Mutating a minibinder against a TrmB family regulator

The target is a TrmB family transcriptional regulator from Gammaproteobacteria.

Target sequence: MSSPLNNLNSLNLGDLEVAILDQLWREKSATVKTVYSCMRADYGHSTANTIQSAMERLFRKGLLARTKQGHAYSYTPKVSREALVASFMTGMIQRFGSDPATSLSAFVDSNGLDEEALLTINQLIEERRSQGESK

Starting binder: SPEEERMAEEFLRGAEKFWYGLGRPEDARSLEEAYREGEREGDYEKVLFRLIEVFLEFLRRQRQ

Every structure here is modeled, and every statement about binding is a prediction from a computed interface score, not a measurement.

What does Gly14Ile do in the binder's first helix? It is predicted to destabilize the complex, so the starting design remains the parent. Gly14 only grazes target Leu11 and Phe88, and the mutant cannot be placed reliably, leaving the cause unclear.

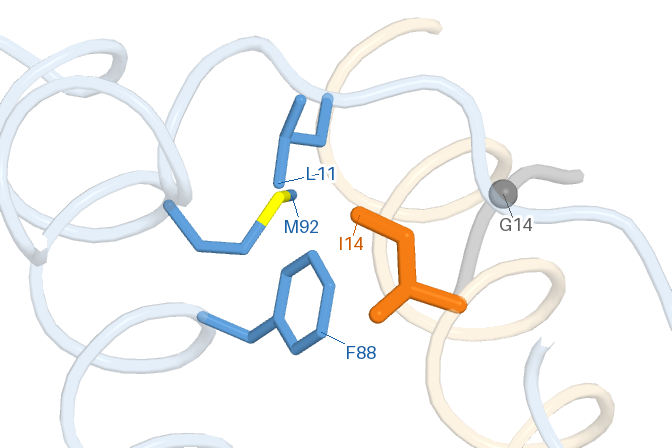
Gly14Ile, with the old residue gray, the new one orange, and target Leu11, Phe88 and Met92 blue. The close-ups each come from a single predicted structure, whose polar contacts are dashed; the text follows the consensus of the predictions, so the two can differ.

How do Leu12Tyr and Ala15Phe in helix 1 fare with Phe49Ser in helix 3? The design scores far below the parent. Binder Leu12 and Ala15 rest on target Met92 and Phe88 respectively, while Phe49 has no stable partner. Larger rings may crowd this patch, but no dependable model confirms it.

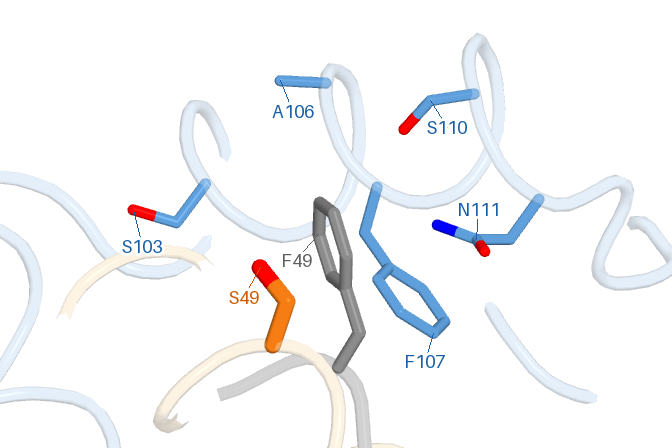
Phe49Ser overlaid on the parent's pose, near target Ser103, Phe107 and Asn111.

Does Glu53Ser in helix 3 make a difference? It is expected to reduce affinity. Binder Glu53 has no consistent target contact and the mutant's placement is uncertain, so contacts do not explain the loss.

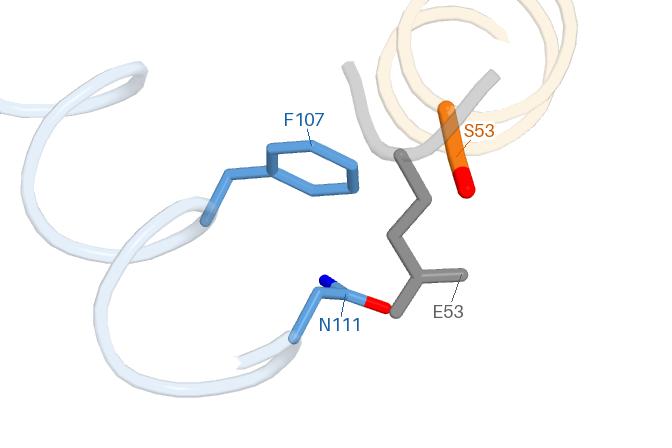
Glu53Ser beside target Phe107 and Asn111.

What if helix 1 takes Phe11Tyr, Tyr20Arg and Leu22Val? The combination is computed to be strongly unfavorable. In the parent, Phe11 lies against target Leu8, Leu11, Met92 and Arg95, the Tyr20 backbone hydrogen-bonds to target Arg40, and Leu22 meets target Val18 and Asp22. With no reliable structure for the mutant, any of these changes could be responsible.

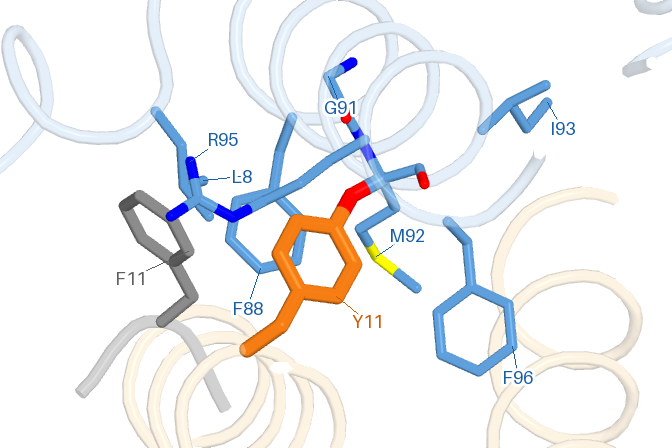
Phe11Tyr among target Leu8, Phe88, Met92 and Arg95.

What comes of Phe49Ile in helix 3? It scores level with the parent, which is retained. Neither side chain holds a target contact. Elsewhere, binder Tyr20 gains packing against target Tyr43, while binder Ala15 loses target Phe88.

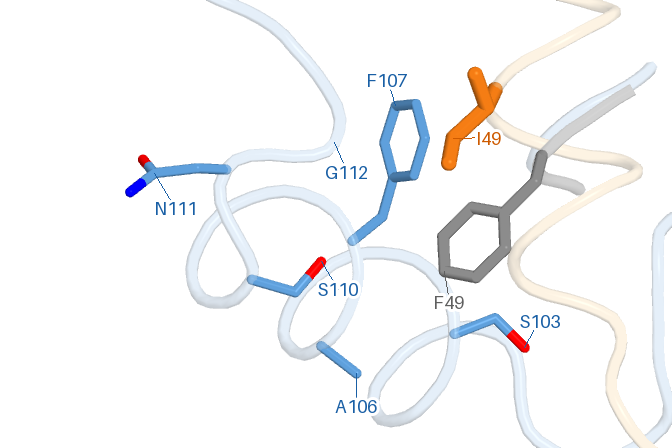
Phe49Ile near target Ser103, Ala106 and Phe107.

How does Lys17Asn in helix 1 combine with Glu53Leu and Phe58Tyr in helix 3? The design is superior by the score and becomes the parent. Where Lys17 only brushed target Leu13 and Asp15, the shorter Asn17 hydrogen-bonds to the Leu13 backbone and packs against target Gly14 and Asp15. Leu53 gives a previously unengaged position hydrophobic contact with target Phe107 and Leu113. Tyr58 keeps the ring's packing against target Arg81 and Val85 and adds a hydrogen bond to Arg81.

The binder also shifts. Its Glu45, Lys46 and Phe49 reach target Phe96, Phe107 and Ser103 respectively, while its Phe18, Tyr44 and Leu48 leave target Leu84, Phe96 and Ile93. Each mutation looks chemically useful, but none can be credited alone.

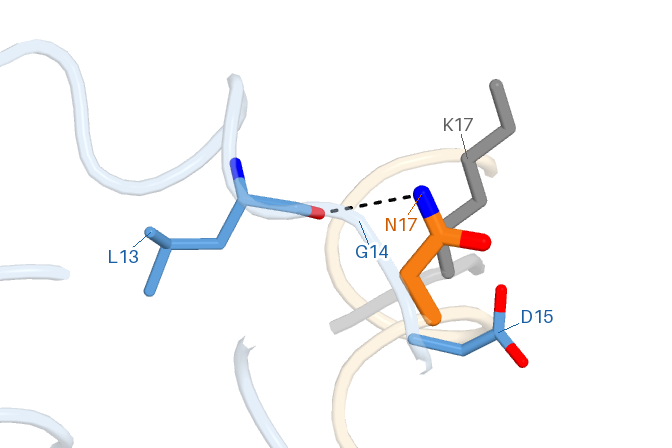
Lys17Asn beside target Leu13, Gly14 and Asp15.

What is the effect of Phe11Val in helix 1? Predicted affinity is essentially unchanged, and Phe11 stays. The ring touches target Leu11, Phe88 and Met92, whereas valine keeps only Met92. Binder Lys46 also loses target Phe107, but new packing of binder Ile52 and Leu56 against target Leu104 and Leu113 may compensate.

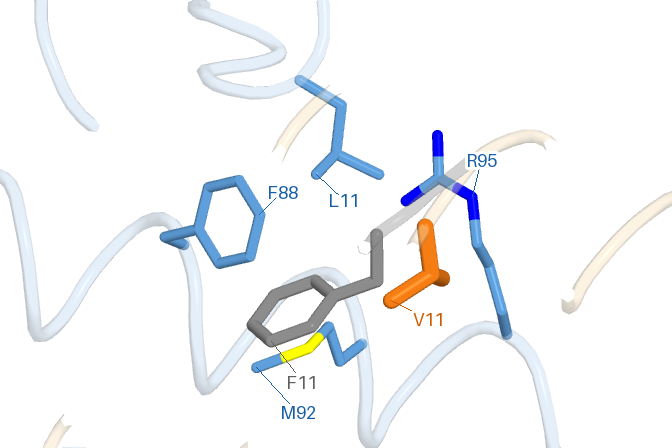
Phe11Val with target Leu11, Phe88, Met92 and Arg95.

And Arg50Phe in helix 3? It is predicted to destabilize the complex greatly. Binder Arg50 lies against target Phe107, and the mutant has no trustworthy placement. A flexible, charged side chain may suit this spot better than a rigid ring, even beside an aromatic partner.

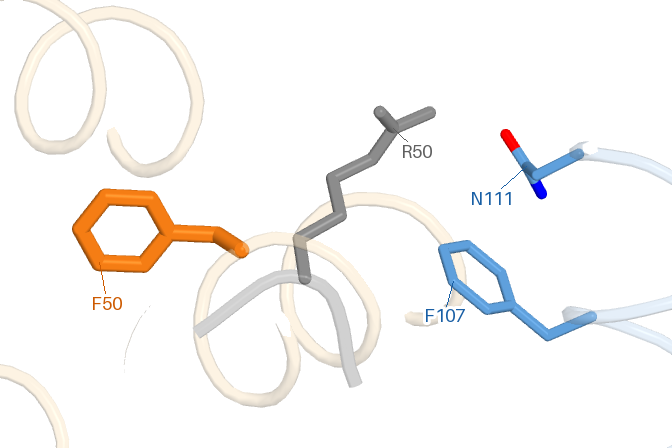
Arg50Phe overlaid on the parent's pose, beside target Phe107 and Asn111.

What happens when Phe11Tyr joins the reversions Leu53Glu and Tyr58Phe? The design is inferior by the score. Tyr11 keeps the old ring's partners and adds packing against target Gly91, Arg95 and Phe96, plus hydrogen bonds to Arg95 and the Gly91 and Met92 backbones. However, Glu53 loses target Leu113, and Phe58 loses target Arg81. Binder Tyr20 and Gly21 give up their bonds to target Arg40, and Lys46 leaves target Phe107. These scattered losses apparently outweigh one richly connected residue.

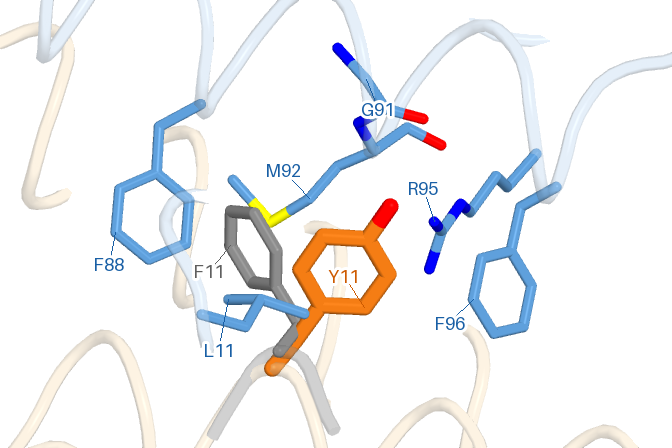
Phe11Tyr among target Gly91, Met92, Arg95 and Phe96.

Where do Leu22Phe in helix 1 and Tyr58Trp and Arg60Glu in helix 3 lead? They are expected to reduce affinity sharply. In the parent, Leu22 meets target Val18 and Asp22, Tyr58 bonds to target Arg81, and Arg60 forms a salt bridge with target Asp114. Bulkier rings may fit poorly and Glu60 may repel Asp114, though the mutant's arrangement is unresolved.

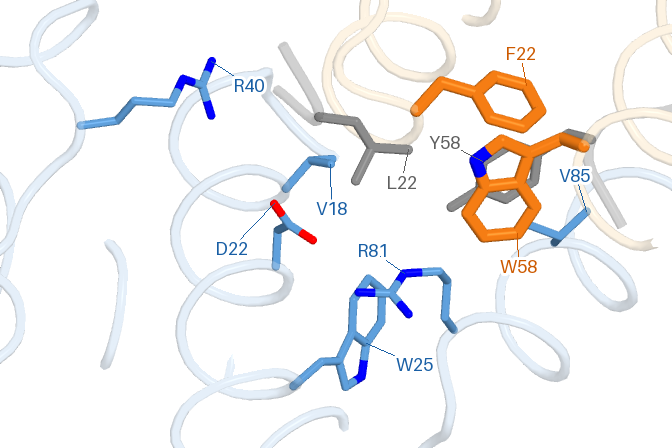
Leu22Phe and Tyr58Trp overlaid on the parent's pose, near target Val18, Asp22, Arg81 and Val85.

What does Leu22Tyr do alone? It scores far below the parent, with no reliable bound structure. The site at target Val18 and Asp22 seems to suit the binder's aliphatic leucine better than a larger ring with a polar tip.

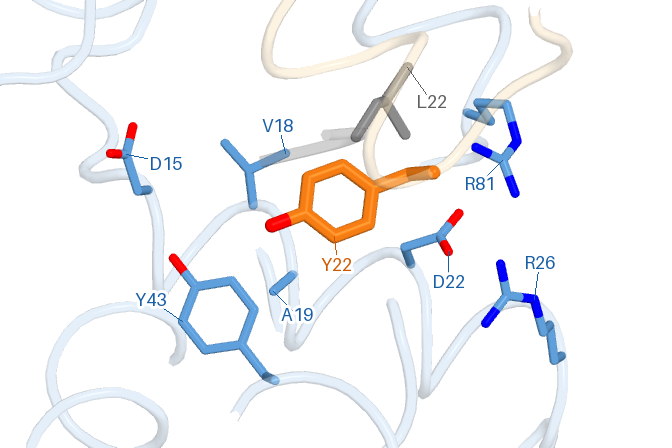
Leu22Tyr near target Val18, Ala19 and Asp22.

How does Gly14Ile behave in the current parent? It is expected to enhance affinity greatly, and this design becomes the parent. Glycine only skims target Leu11 and Phe88, while isoleucine packs against target Asn12 and Phe88, plausibly filling empty space. Binder Lys46 loses its packing with target Phe107. The same mutation was unfavorable in the starting design, so the intervening mutations and shift may have made room for it.

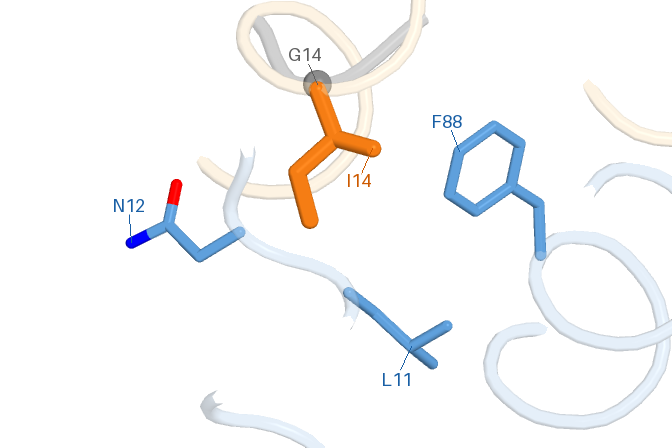
Gly14Ile beside target Leu11, Asn12 and Phe88.

Does Lys46Ala in helix 3 matter? It is computed to be about neutral and is not carried forward. Both residues scarcely reach target Phe107, so there is probably little to lose.

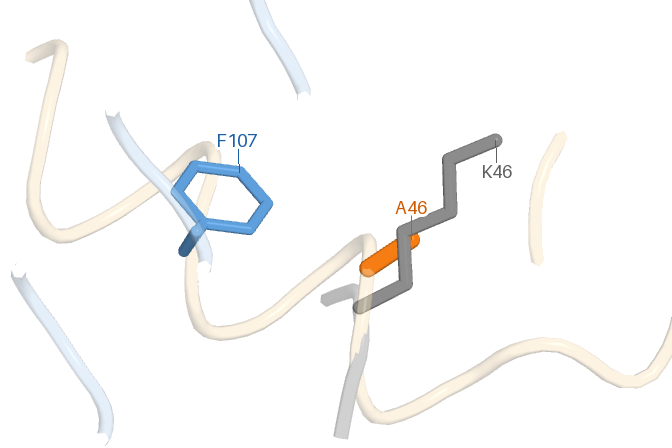
Lys46Ala near target Phe107.

What about Phe11Tyr and Asn17Lys, with Tyr35Trp in helix 2? The design is markedly inferior by the score. The parent's Phe11 contacts target Gly91, Met92 and Arg95, its Asn17 bonds to the target Leu13 backbone, and its Tyr35 has no steady partner. Losing that bond could contribute, but the mutant's contacts cannot be assigned.

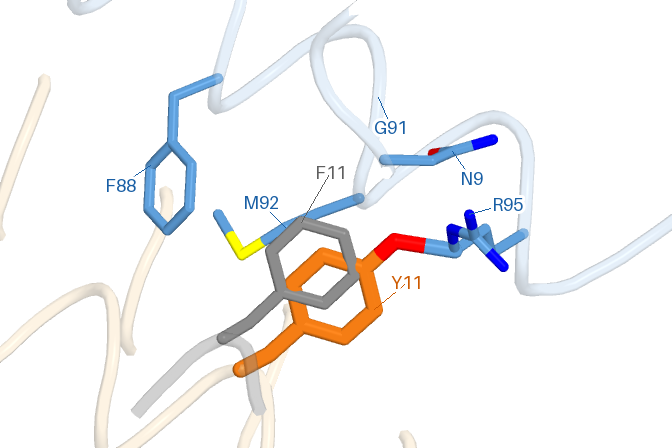
Phe11Tyr near target Phe88, Gly91, Met92 and Arg95.

How do Asn17His, Leu22Trp and Leu53Gln fare together? They are predicted to destabilize the complex severely. They replace the binder's amide at target Leu13 and its leucines at target Val18 and Asp22 and at target Asn111 and Leu113. No clear placement emerges, although crowding by Trp22 would agree with the Leu22Tyr result.

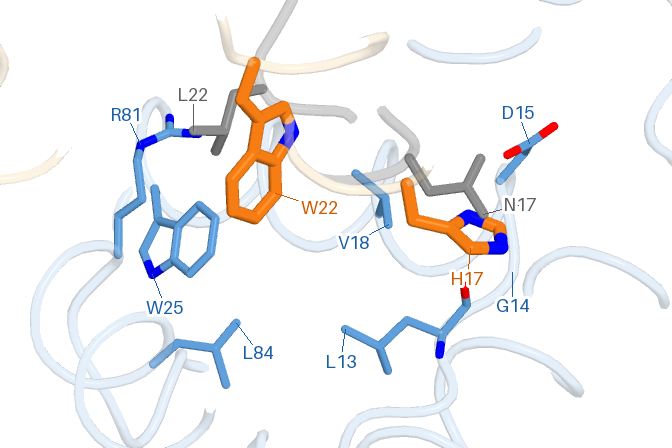
Asn17His and Leu22Trp with target Leu13, Asp15, Val18 and Trp25.

What follows from Tyr20Trp in helix 1 with Glu57Asp and Tyr58Asn in helix 3? The set is computed to be highly unfavorable. Trp20 loses the backbone bond to target Arg40, Asn58 loses target Arg81 and Val85, and binder position 57 stays unengaged. As the binder shifts, its Phe11 trades target Gly91 for Phe88 and Met89, and its Phe18 and Leu51 leave target Phe88 and Met92. Asparagine is probably too short to replace tyrosine, though its effect is not isolated.

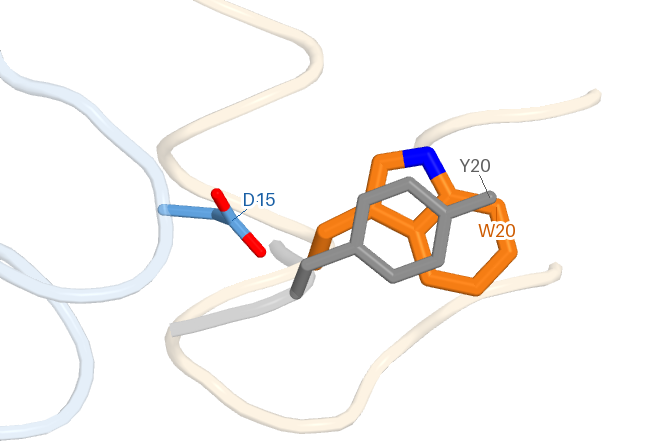
Tyr20Trp beside target Asp15.

The best design carries Gly14Ile, Lys17Asn, Glu53Leu and Phe58Tyr, and scores far above the start with a confidently modeled interface.

Final binder: SPEEERMAEEFLRIAENFWYGLGRPEDARSLEEAYREGEREGDYEKVLFRLILVFLEYLRRQRQ

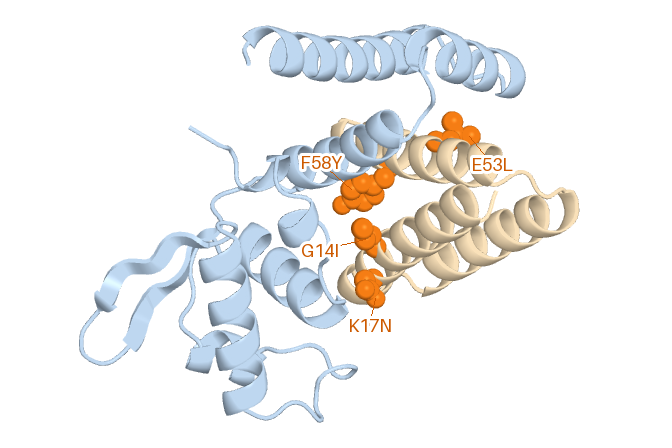
The final complex, with the target pale blue, the binder pale orange and the mutated side chains as orange spheres.

The predictions favor a binder that covers target Val85, Phe88, Met89, Met92 and Phe96 with hydrophobic side chains, here Phe11, Ile14, Phe18, Leu48, Phe49, Leu51, Ile52, Phe55, Leu56 and Leu59. Ile14 is the only mutation shown to help individually, and only once Asn17, Leu53 and Tyr58 are present. That trio supplies a short amide for the target Leu13 backbone, an aliphatic chain for target Leu113, and a hydrogen-bonding ring for target Arg81. The favored design also keeps Leu22 against target Val18, the backbone of positions 20 and 21 at target Arg40, and Arg60 opposite target Asp114.

Binder positions 11 and 46 tolerate valine and alanine respectively in the parents tested. The predictions argue against tyrosine at 22, phenylalanine at 50 and serine at 53. They also disfavor tyrosine at 11, other replacements for Leu22, and removal of Asn17, Leu53, Tyr58 or Arg60, although that evidence comes only from combined mutations.